The target was L-rhamnose mutarotase from Actinomycetes: MRVALHSVLKEGQESGYEREHATVPADLLESLGRAGITNWRIWRSGRHLFHLVDCEDFAATMAALDEDPVNHRWQEFIGAYVDHFETTAGSPVEGSAQMALGEVWELRAQAAQAGGDAG

The starting binder was a nanobody (VHH): QVQLQESGGGLVQAGGSLRLSCAASGNTRNILTMGWYRQAPGKEREFVAGISAFGRTNYADSVKGRFTISRDNAKNTVYLQMNSLKPEDTAVYYCAVSRLMFGIRKGNITYWGQGTQVTVSS

Backbone model:
Amino acid sequence: MRVALHSVLKEGQESGYEREHATVPADLLESLGRAGITNWRIWRSGRHLFHLVDCEDFAATMAALDEDPVNHRWQEFIGAYVDHFETTAGSPVEGSAQMALGEVWELRAQAAQAGGDAG
Amino acid sequence: QVQLQESGGGLVQAGGSLRLSCAASGNTRNILTMGWYRQAPGKEREFVAGISAFGRTNYADSVKGRFTISRDNAKNTVYLQMNSLKPEDTAVYYCAVSRLMFGIRKGNITYWGQGTQVTVSS
Repeated sequence: MRVALHSVLKEGQESGYEREHATVPADLLESLGRAGITNWRIWRSGRHLFHLVDCEDFAATMAALDEDPVNHRWQEFIGAYVDHFETTAGSPVEGSAQMALGEVWELRAQAAQAGGDAG
Repeated sequence: QVQLQESGGGLVQAGGSLRLSCAASGNTRNILTMGWYRQAPGKEREFVAGISAFGRTNYADSVKGRFTISRDNAKNTVYLQMNSLKPEDTAVYYCAVSRLMFGIRKGNITYWGQGTQVTVSS
């Protein structure tokens, strides 16, 4: 499955966040793979971060990372840069689906329906 | 901003139970992780229990099996049920919340409560 997320950096932390993500620790890469992540891309616009996470089961992946000491150390460190994650529901969050952005449209999905809509 | 109000502390005999509550108010939209820390006199504040945005609970080894954390999302409230209390559980208990997804590590706490005293007599 593919999950899109939106997070927001603390003011003034933009370049620091990018610097720390130039190369993340090797043990974190191993932890992400063990949790079922097959790819993770992050884009920045100003203080806004947009994530695309490829994984088999996002809820299971988040649960595995929540118990992982390597992830906890990384998140404590990188949390100095991040202000919050946006949610689709009001606070408090009611599970993993509340952070996932709703997909509006996918070209390949429409095109695969036997010639796609010309509209 | 967010205000955190703890309640439910007090004096209890060893072996007894207490239930702590912490209600969040204000701009609570993006609170993701909630938890409890405690601080005994002359000691550093230490993690007790956390509940993630995904419903996963985590406990300090010293309280595992005796304490249960839960949350009521409709009331923006986190609870700590403390059973089989021991004198070494005596501390000020602090509600803590984070706007980040993982764990409730001290460095990632966005807001702290003012604390509620728990005293366990032998």

The site comprised a helical region of the target from Met62 to Gly79, a strand from Asp83 to Phe85, and the following loop through Met99. The binder's CDR1 lay along the strand and loop, CDR2 spanned the loop and the acidic target pair Asp66 and Glu67, and CDR3 met the helical region and strand. Numbering is sequential along each chain and follows no antibody scheme. All structures and binding outcomes were computed predictions, and none was measured.

F102M appeared to impair predicted binding severely relative to the start. In CDR3, Phe102 had rested against target Met62, Leu65, Asp66 and Gln75, whereas the methionine design could not be placed reliably. A flexible hydrophobic chain was probably a poor substitute for a broad, rigid ring.

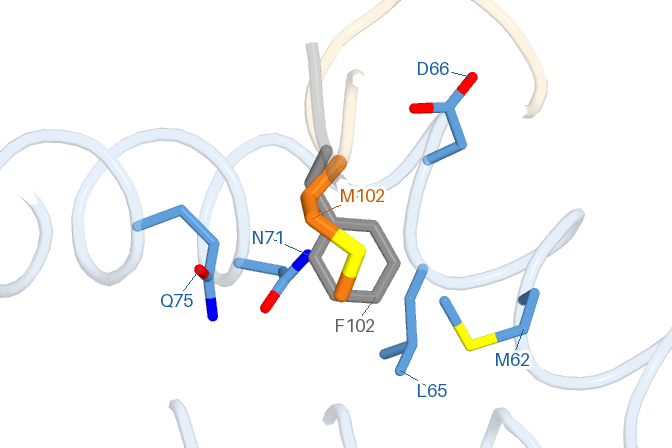
F102M, with the old side chain in gray, the new one in orange, and target Met62, Leu65, Asp66 and Gln75 in blue. Each close-up shows one of several predicted models, with close polar atoms joined by dashes; the text follows the consensus of the predictions, so the two can differ.

T28Q and N30T were tried together in CDR1, and modelled binding dropped. Binder Thr28 had only grazed target Ser91 and Pro92, while Asn30 had lain against target His84. The new pose was uncertain, and the two effects could not be separated.

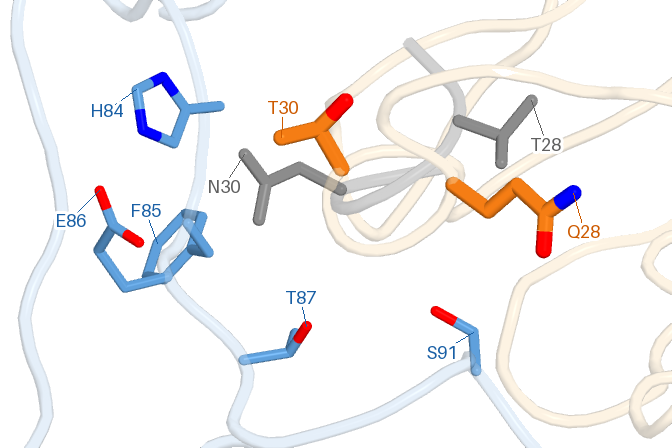
T28Q and N30T near target His84, Glu86, Thr87 and Ser91.

The predicted effect of F102N with N108W was strongly negative. In CDR3, Asn108 had contacted target Glu76 and hydrogen-bonded to the Gln75 backbone. No dependable pose emerged, but a small amide in place of the binder's Phe102 ring could have cost hydrophobic packing, whatever the tryptophan did.

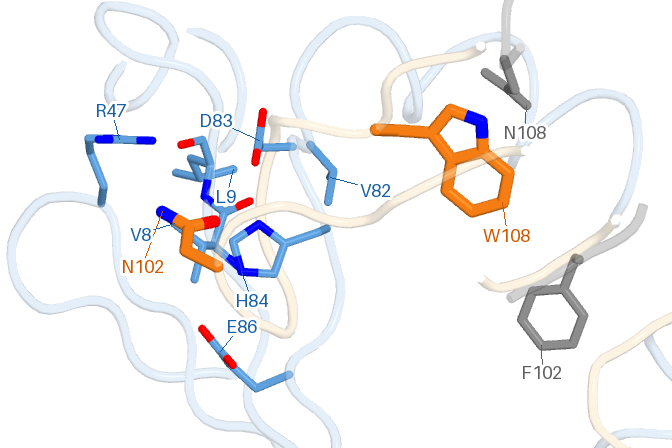
F102N and N108W laid onto the earlier pose, with target Val82, Asp83, His84 and Glu86.

I31L appeared to weaken predicted binding. In CDR1, Ile31 had made only glancing contact with target Pro92 and Val93, and the leucine design had no settled placement. These contacts did not explain the loss.

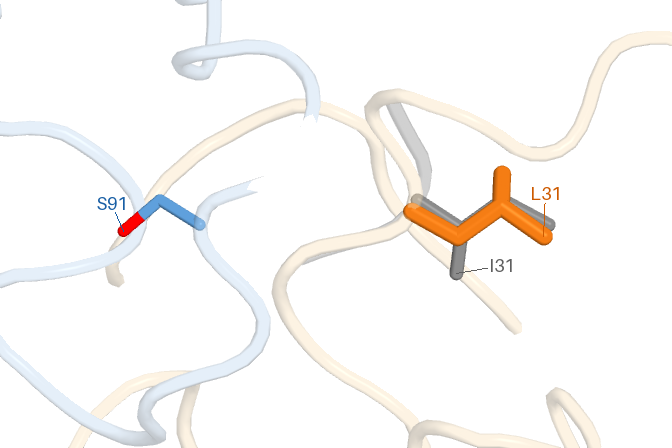
I31L beside target Ser91.

When R56L and G107A were tried, modelled binding fell sharply. Arg56 in CDR2 had lain against target Asp66 and formed a salt bridge with Glu67, while Gly107 in CDR3 had brushed target Glu76. With the new pose unresolved, either a hydrophobic leucine beside acidic residues or a less flexible CDR3 could have been responsible.

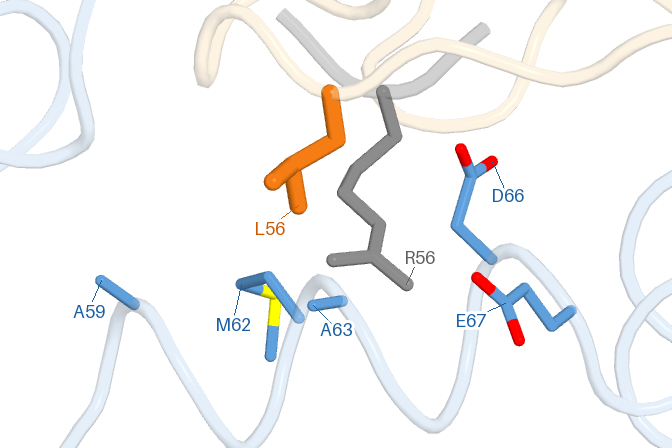
R56L near target Met62, Ala63, Asp66 and Glu67.

The computed effect of L100I with F102D was strongly negative. In CDR3, Leu100 had touched target Gly79 and Val82. The new contacts were uncertain, but aspartate plausibly brought an unfavorable charge toward target Leu65 and Asp66. The isoleucine's share was unknown.

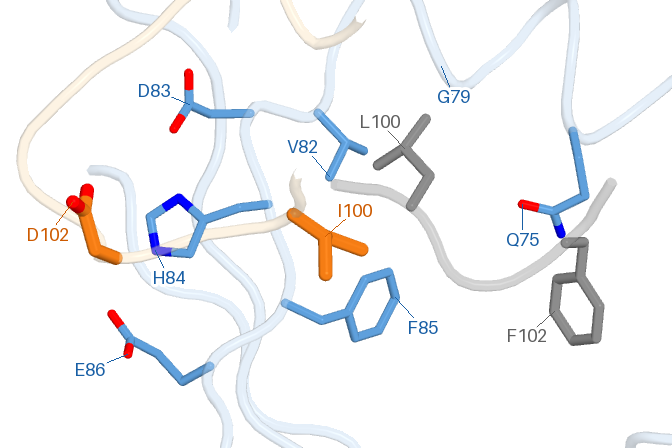
L100I and F102D laid onto the earlier pose, with target Gln75, Gly79, Val82 and Asp83.

F102R appeared to impair predicted binding greatly. It removed the binder's ring from target Met62 and Leu65 and left no trustworthy pose. Although arginine could in principle pair with target Asp66, the result suggested that nonpolar packing mattered more here.

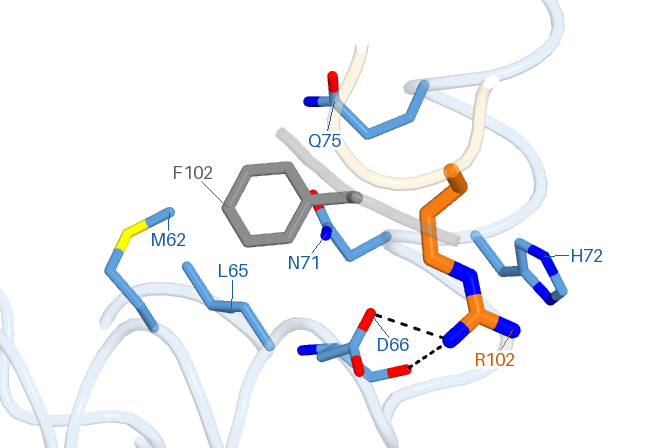
F102R among target Met62, Leu65, Asp66 and Gln75.

R29L was tried in CDR1, and binding dropped in the model. Arg29 had formed a salt bridge with target Glu86 and a hydrogen bond to the Thr87 backbone. A leucine side chain can make neither, which may have contributed, although its placement was unclear.

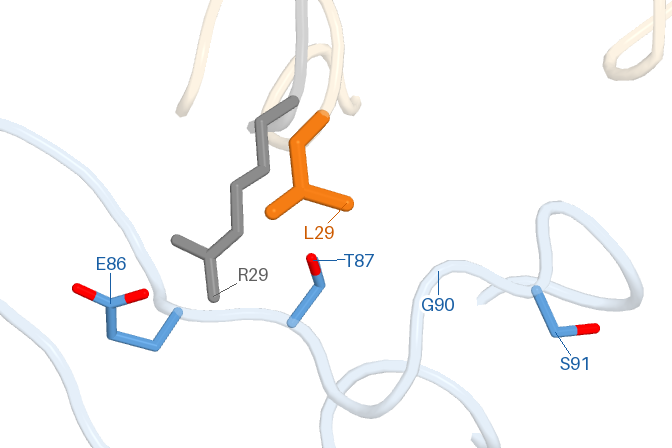
R29L near target Glu86, Thr87, Gly90 and Ser91.

The predicted effect of S52T with R105K was negative. Ser52 in CDR2 had hydrogen-bonded to target Asp66, and Arg105 in CDR3 had lightly touched target His72 and Glu76. Both swaps were conservative, and without a reliable pose the cause remained open.

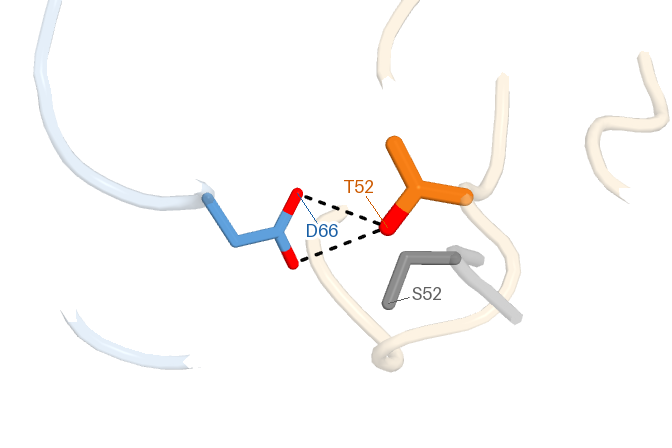
S52T beside target Asp66.

A53N with F102R appeared to weaken predicted binding severely, leaving the start as the running best. In CDR2, Ala53 had contacted target Val93 and shared a backbone hydrogen bond with Gly95. The new design could not be positioned with confidence. F102R alone had already caused a large loss, so little could be learned about A53N.

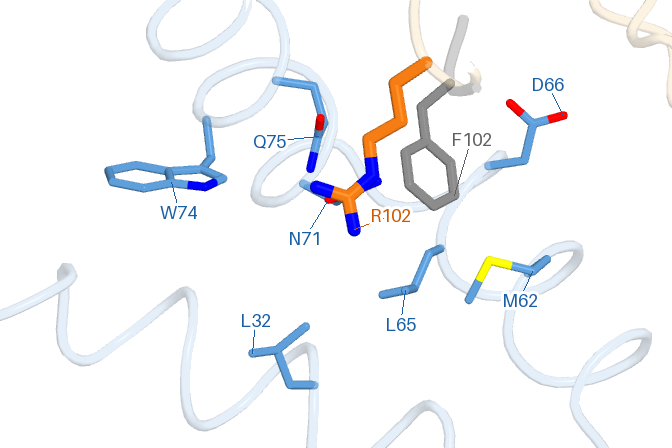
F102R laid onto the earlier pose, with target Met62, Leu65, Asp66 and Trp74.

L100Q was tried, and modelled binding rose, making this design the running best. Where leucine had rested against target Gly79 and Val82, glutamine hydrogen-bonded to the backbone of Val82 and Asp83. An amide probably suited the accessible backbone at the start of this strand. Binder Leu32 also gained contact with target Thr87, and binder Phe54 with target Asp66. Losses included the salt bridge from binder Arg29 to target Glu86, which therefore seemed dispensable.

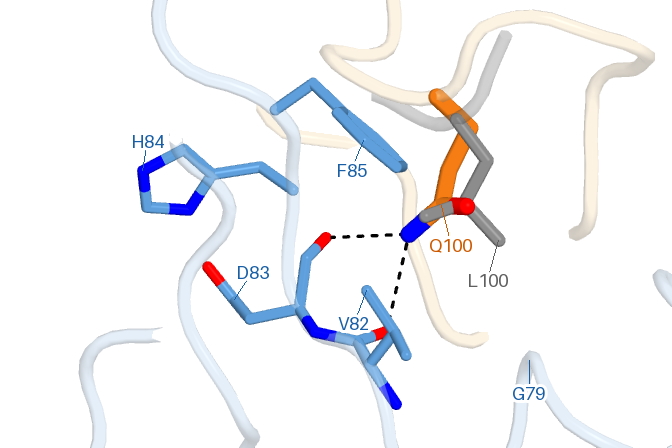
L100Q near target Gly79, Val82, Asp83 and His84.

The computed effect of adding A53R was negative. Binder Ala53 by then only grazed target Gly95, whereas arginine hydrogen-bonded to target Gln98. Meanwhile, binder Arg99 moved its salt bridge from target Glu86 to Asp83. This exchange gave no clear reason for the decline.

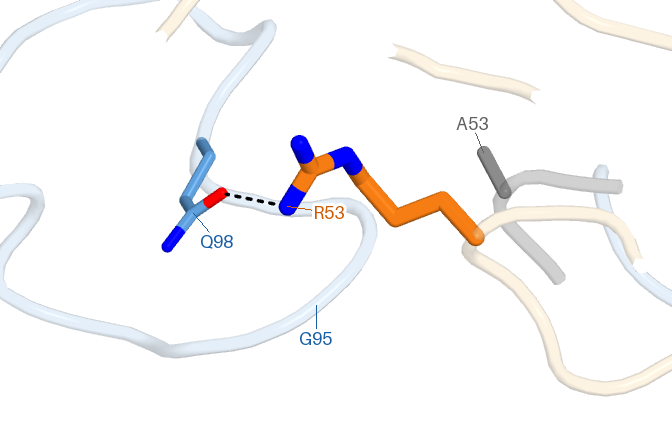
A53R with target Gly95 and Gln98.

N58F appeared to improve predicted binding and was carried forward with L100Q. In CDR2, Asn58 had lacked any stable target contact, but phenylalanine lay against target Asp66. The pose shifted: binder Ala53 regained its backbone bond to target Gly95, binder Gln100 bonded to the target's Gly79 backbone, and binder Arg56 lost contact with target Asp66 and His72. The ring may have helped by extending the contact surface.

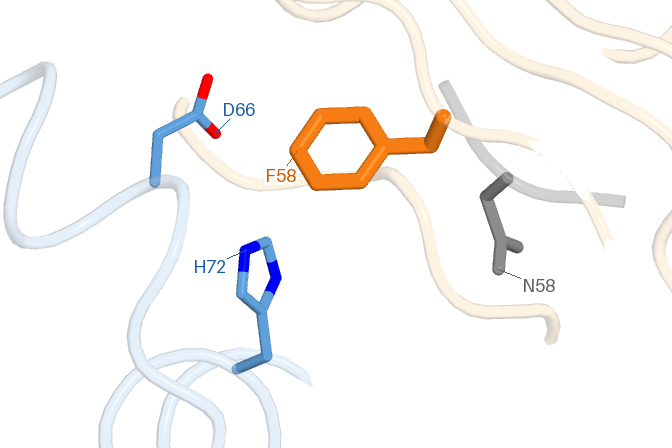
N58F near target Asp66 and His72.

N108Q was tried on that running best, and modelled binding fell. Glutamine kept the hydrogen bond to the target's Gln75 backbone but lost contact with Glu76. Binder Phe58, Phe102 and Ile104 also came away from target Asp66, Met62 and His72, respectively, suggesting that the longer side chain loosened packing along the helical region.

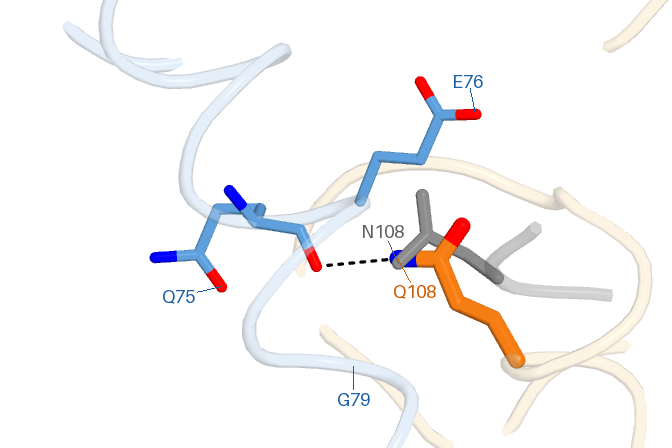
N108Q beside target Gln75, Glu76 and Gly79.

The predicted effect of L32T with F102L was strongly negative. In CDR1, Leu32 had lightly touched target Phe85, Thr87 and Met99, while binder Phe102 had still occupied its helical patch. No reliable pose resulted. The loss matched the other replacements of Phe102, although L32T could have contributed.

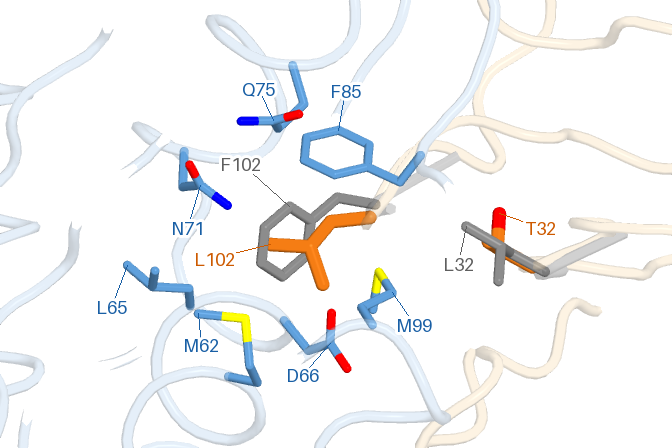
L32T and F102L with target Met62, Leu65, Phe85 and Met99.

R56G with G103V appeared to improve predicted binding, and both swaps entered the running best. Binder Gly56 gave up the arginine's salt bridge with target Glu67 and made a backbone hydrogen bond to Asp66. In CDR3, Val103 brushed target His72 and Glu76, where glycine had made no steady contact. As the pose shifted, binder Phe58 moved from target Asp66 to His72, binder Leu32 settled against target Met99, and binder Arg99 gained a salt bridge with target Glu86. This reseating may have produced the gain, but neither swap could be credited alone.

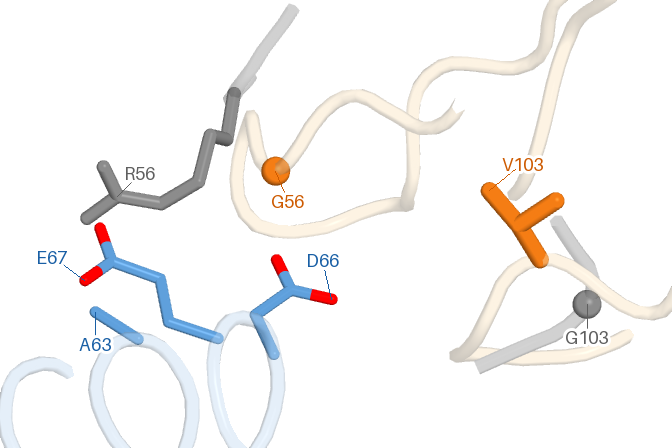
R56G and G103V with target Ala63, Asp66 and Glu67.

S52Q was tried, and modelled binding dropped steeply. Binder Ser52 had hydrogen-bonded to target Asp66, whereas glutamine lay against that residue and bonded to its backbone. In CDR1, Arg29 lost contacts with target Thr87 and Ala89, and Leu32 with target Met99. The extra length may have disturbed the fit across the interface.

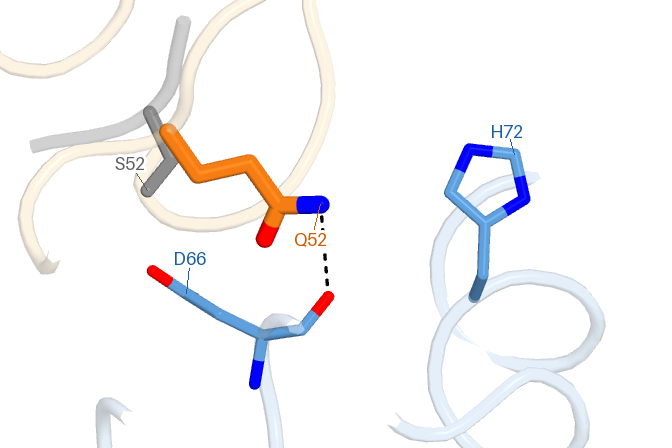
S52Q near target Asp66 and His72.

The computed effect of L32W with R99K was strongly negative. Binder Trp32 kept leucine's contacts with target Thr87 and Met99, reached Phe85 and Pro92, and bonded to the Phe85 backbone. In CDR3, Lys99 retained arginine's contacts with target His84 and Phe85 but lacked the Glu86 salt bridge. The pose shifted, and binder Asn108 lost its bond to the target's Val82 backbone. The added bulk, the missing salt bridge or both could have been responsible.

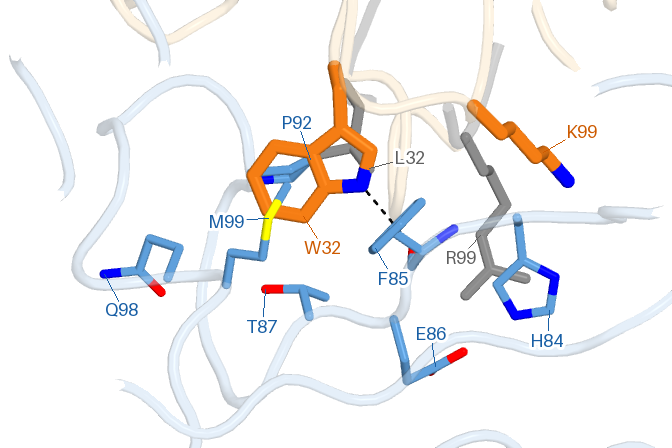
L32W and R99K near target His84, Phe85, Glu86, Thr87 and Met99.

The best design overall carried R56G, N58F, L100Q and G103V, had a confidently modelled interface, and was predicted to bind far better than the start: QVQLQESGGGLVQAGGSLRLSCAASGNTRNILTMGWYRQAPGKEREFVAGISAFGGTFYADSVKGRFTISRDNAKNTVYLQMNSLKPEDTAVYYCAVSRQMFVIRKGNITYWGQGTQVTVSS

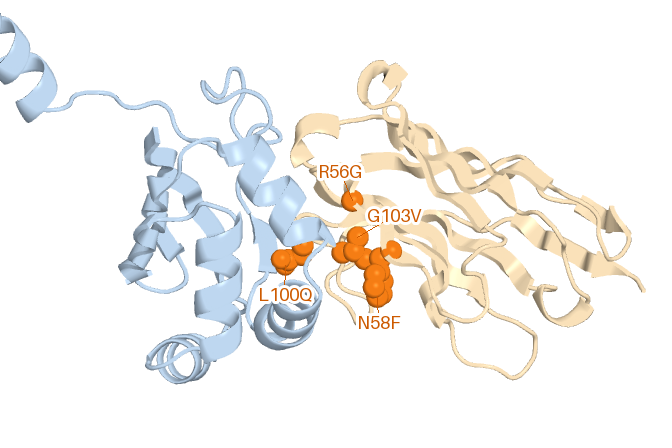
The final complex, with the target in pale blue, the binder in pale orange and the side chains that differ from the start as orange spheres.

Along the target's helical region, the predictions favored aromatic binder residues: Phe102 against Leu65, Asp66 and Gln75, and Phe58 against His72. Near target Asp66 they favored a small hydrogen-bonding Ser52, along with Gly56, which was tested only together with Val103. At the strand they favored polar contacts, with binder Gln100 bonding to the backbone of target Val82 and Asp83, and binder Arg99 engaging target His84, Phe85 and Glu86. The short amide of binder Asn108 bonded to target Lys10, Gly79 and Val82, while binder Arg29 and Asn30 held target Thr87. Binder Leu32, Phe54 and Met101 supplied hydrophobic contact around target Met99, although the latter two were never varied.

The predictions argued most consistently against replacing binder Phe102. They also disfavored longer side chains at binder positions 52, 53 and 108, and leucine at 29 or 31. A new local contact was no guarantee of better predicted binding, particularly when contacts elsewhere were lost.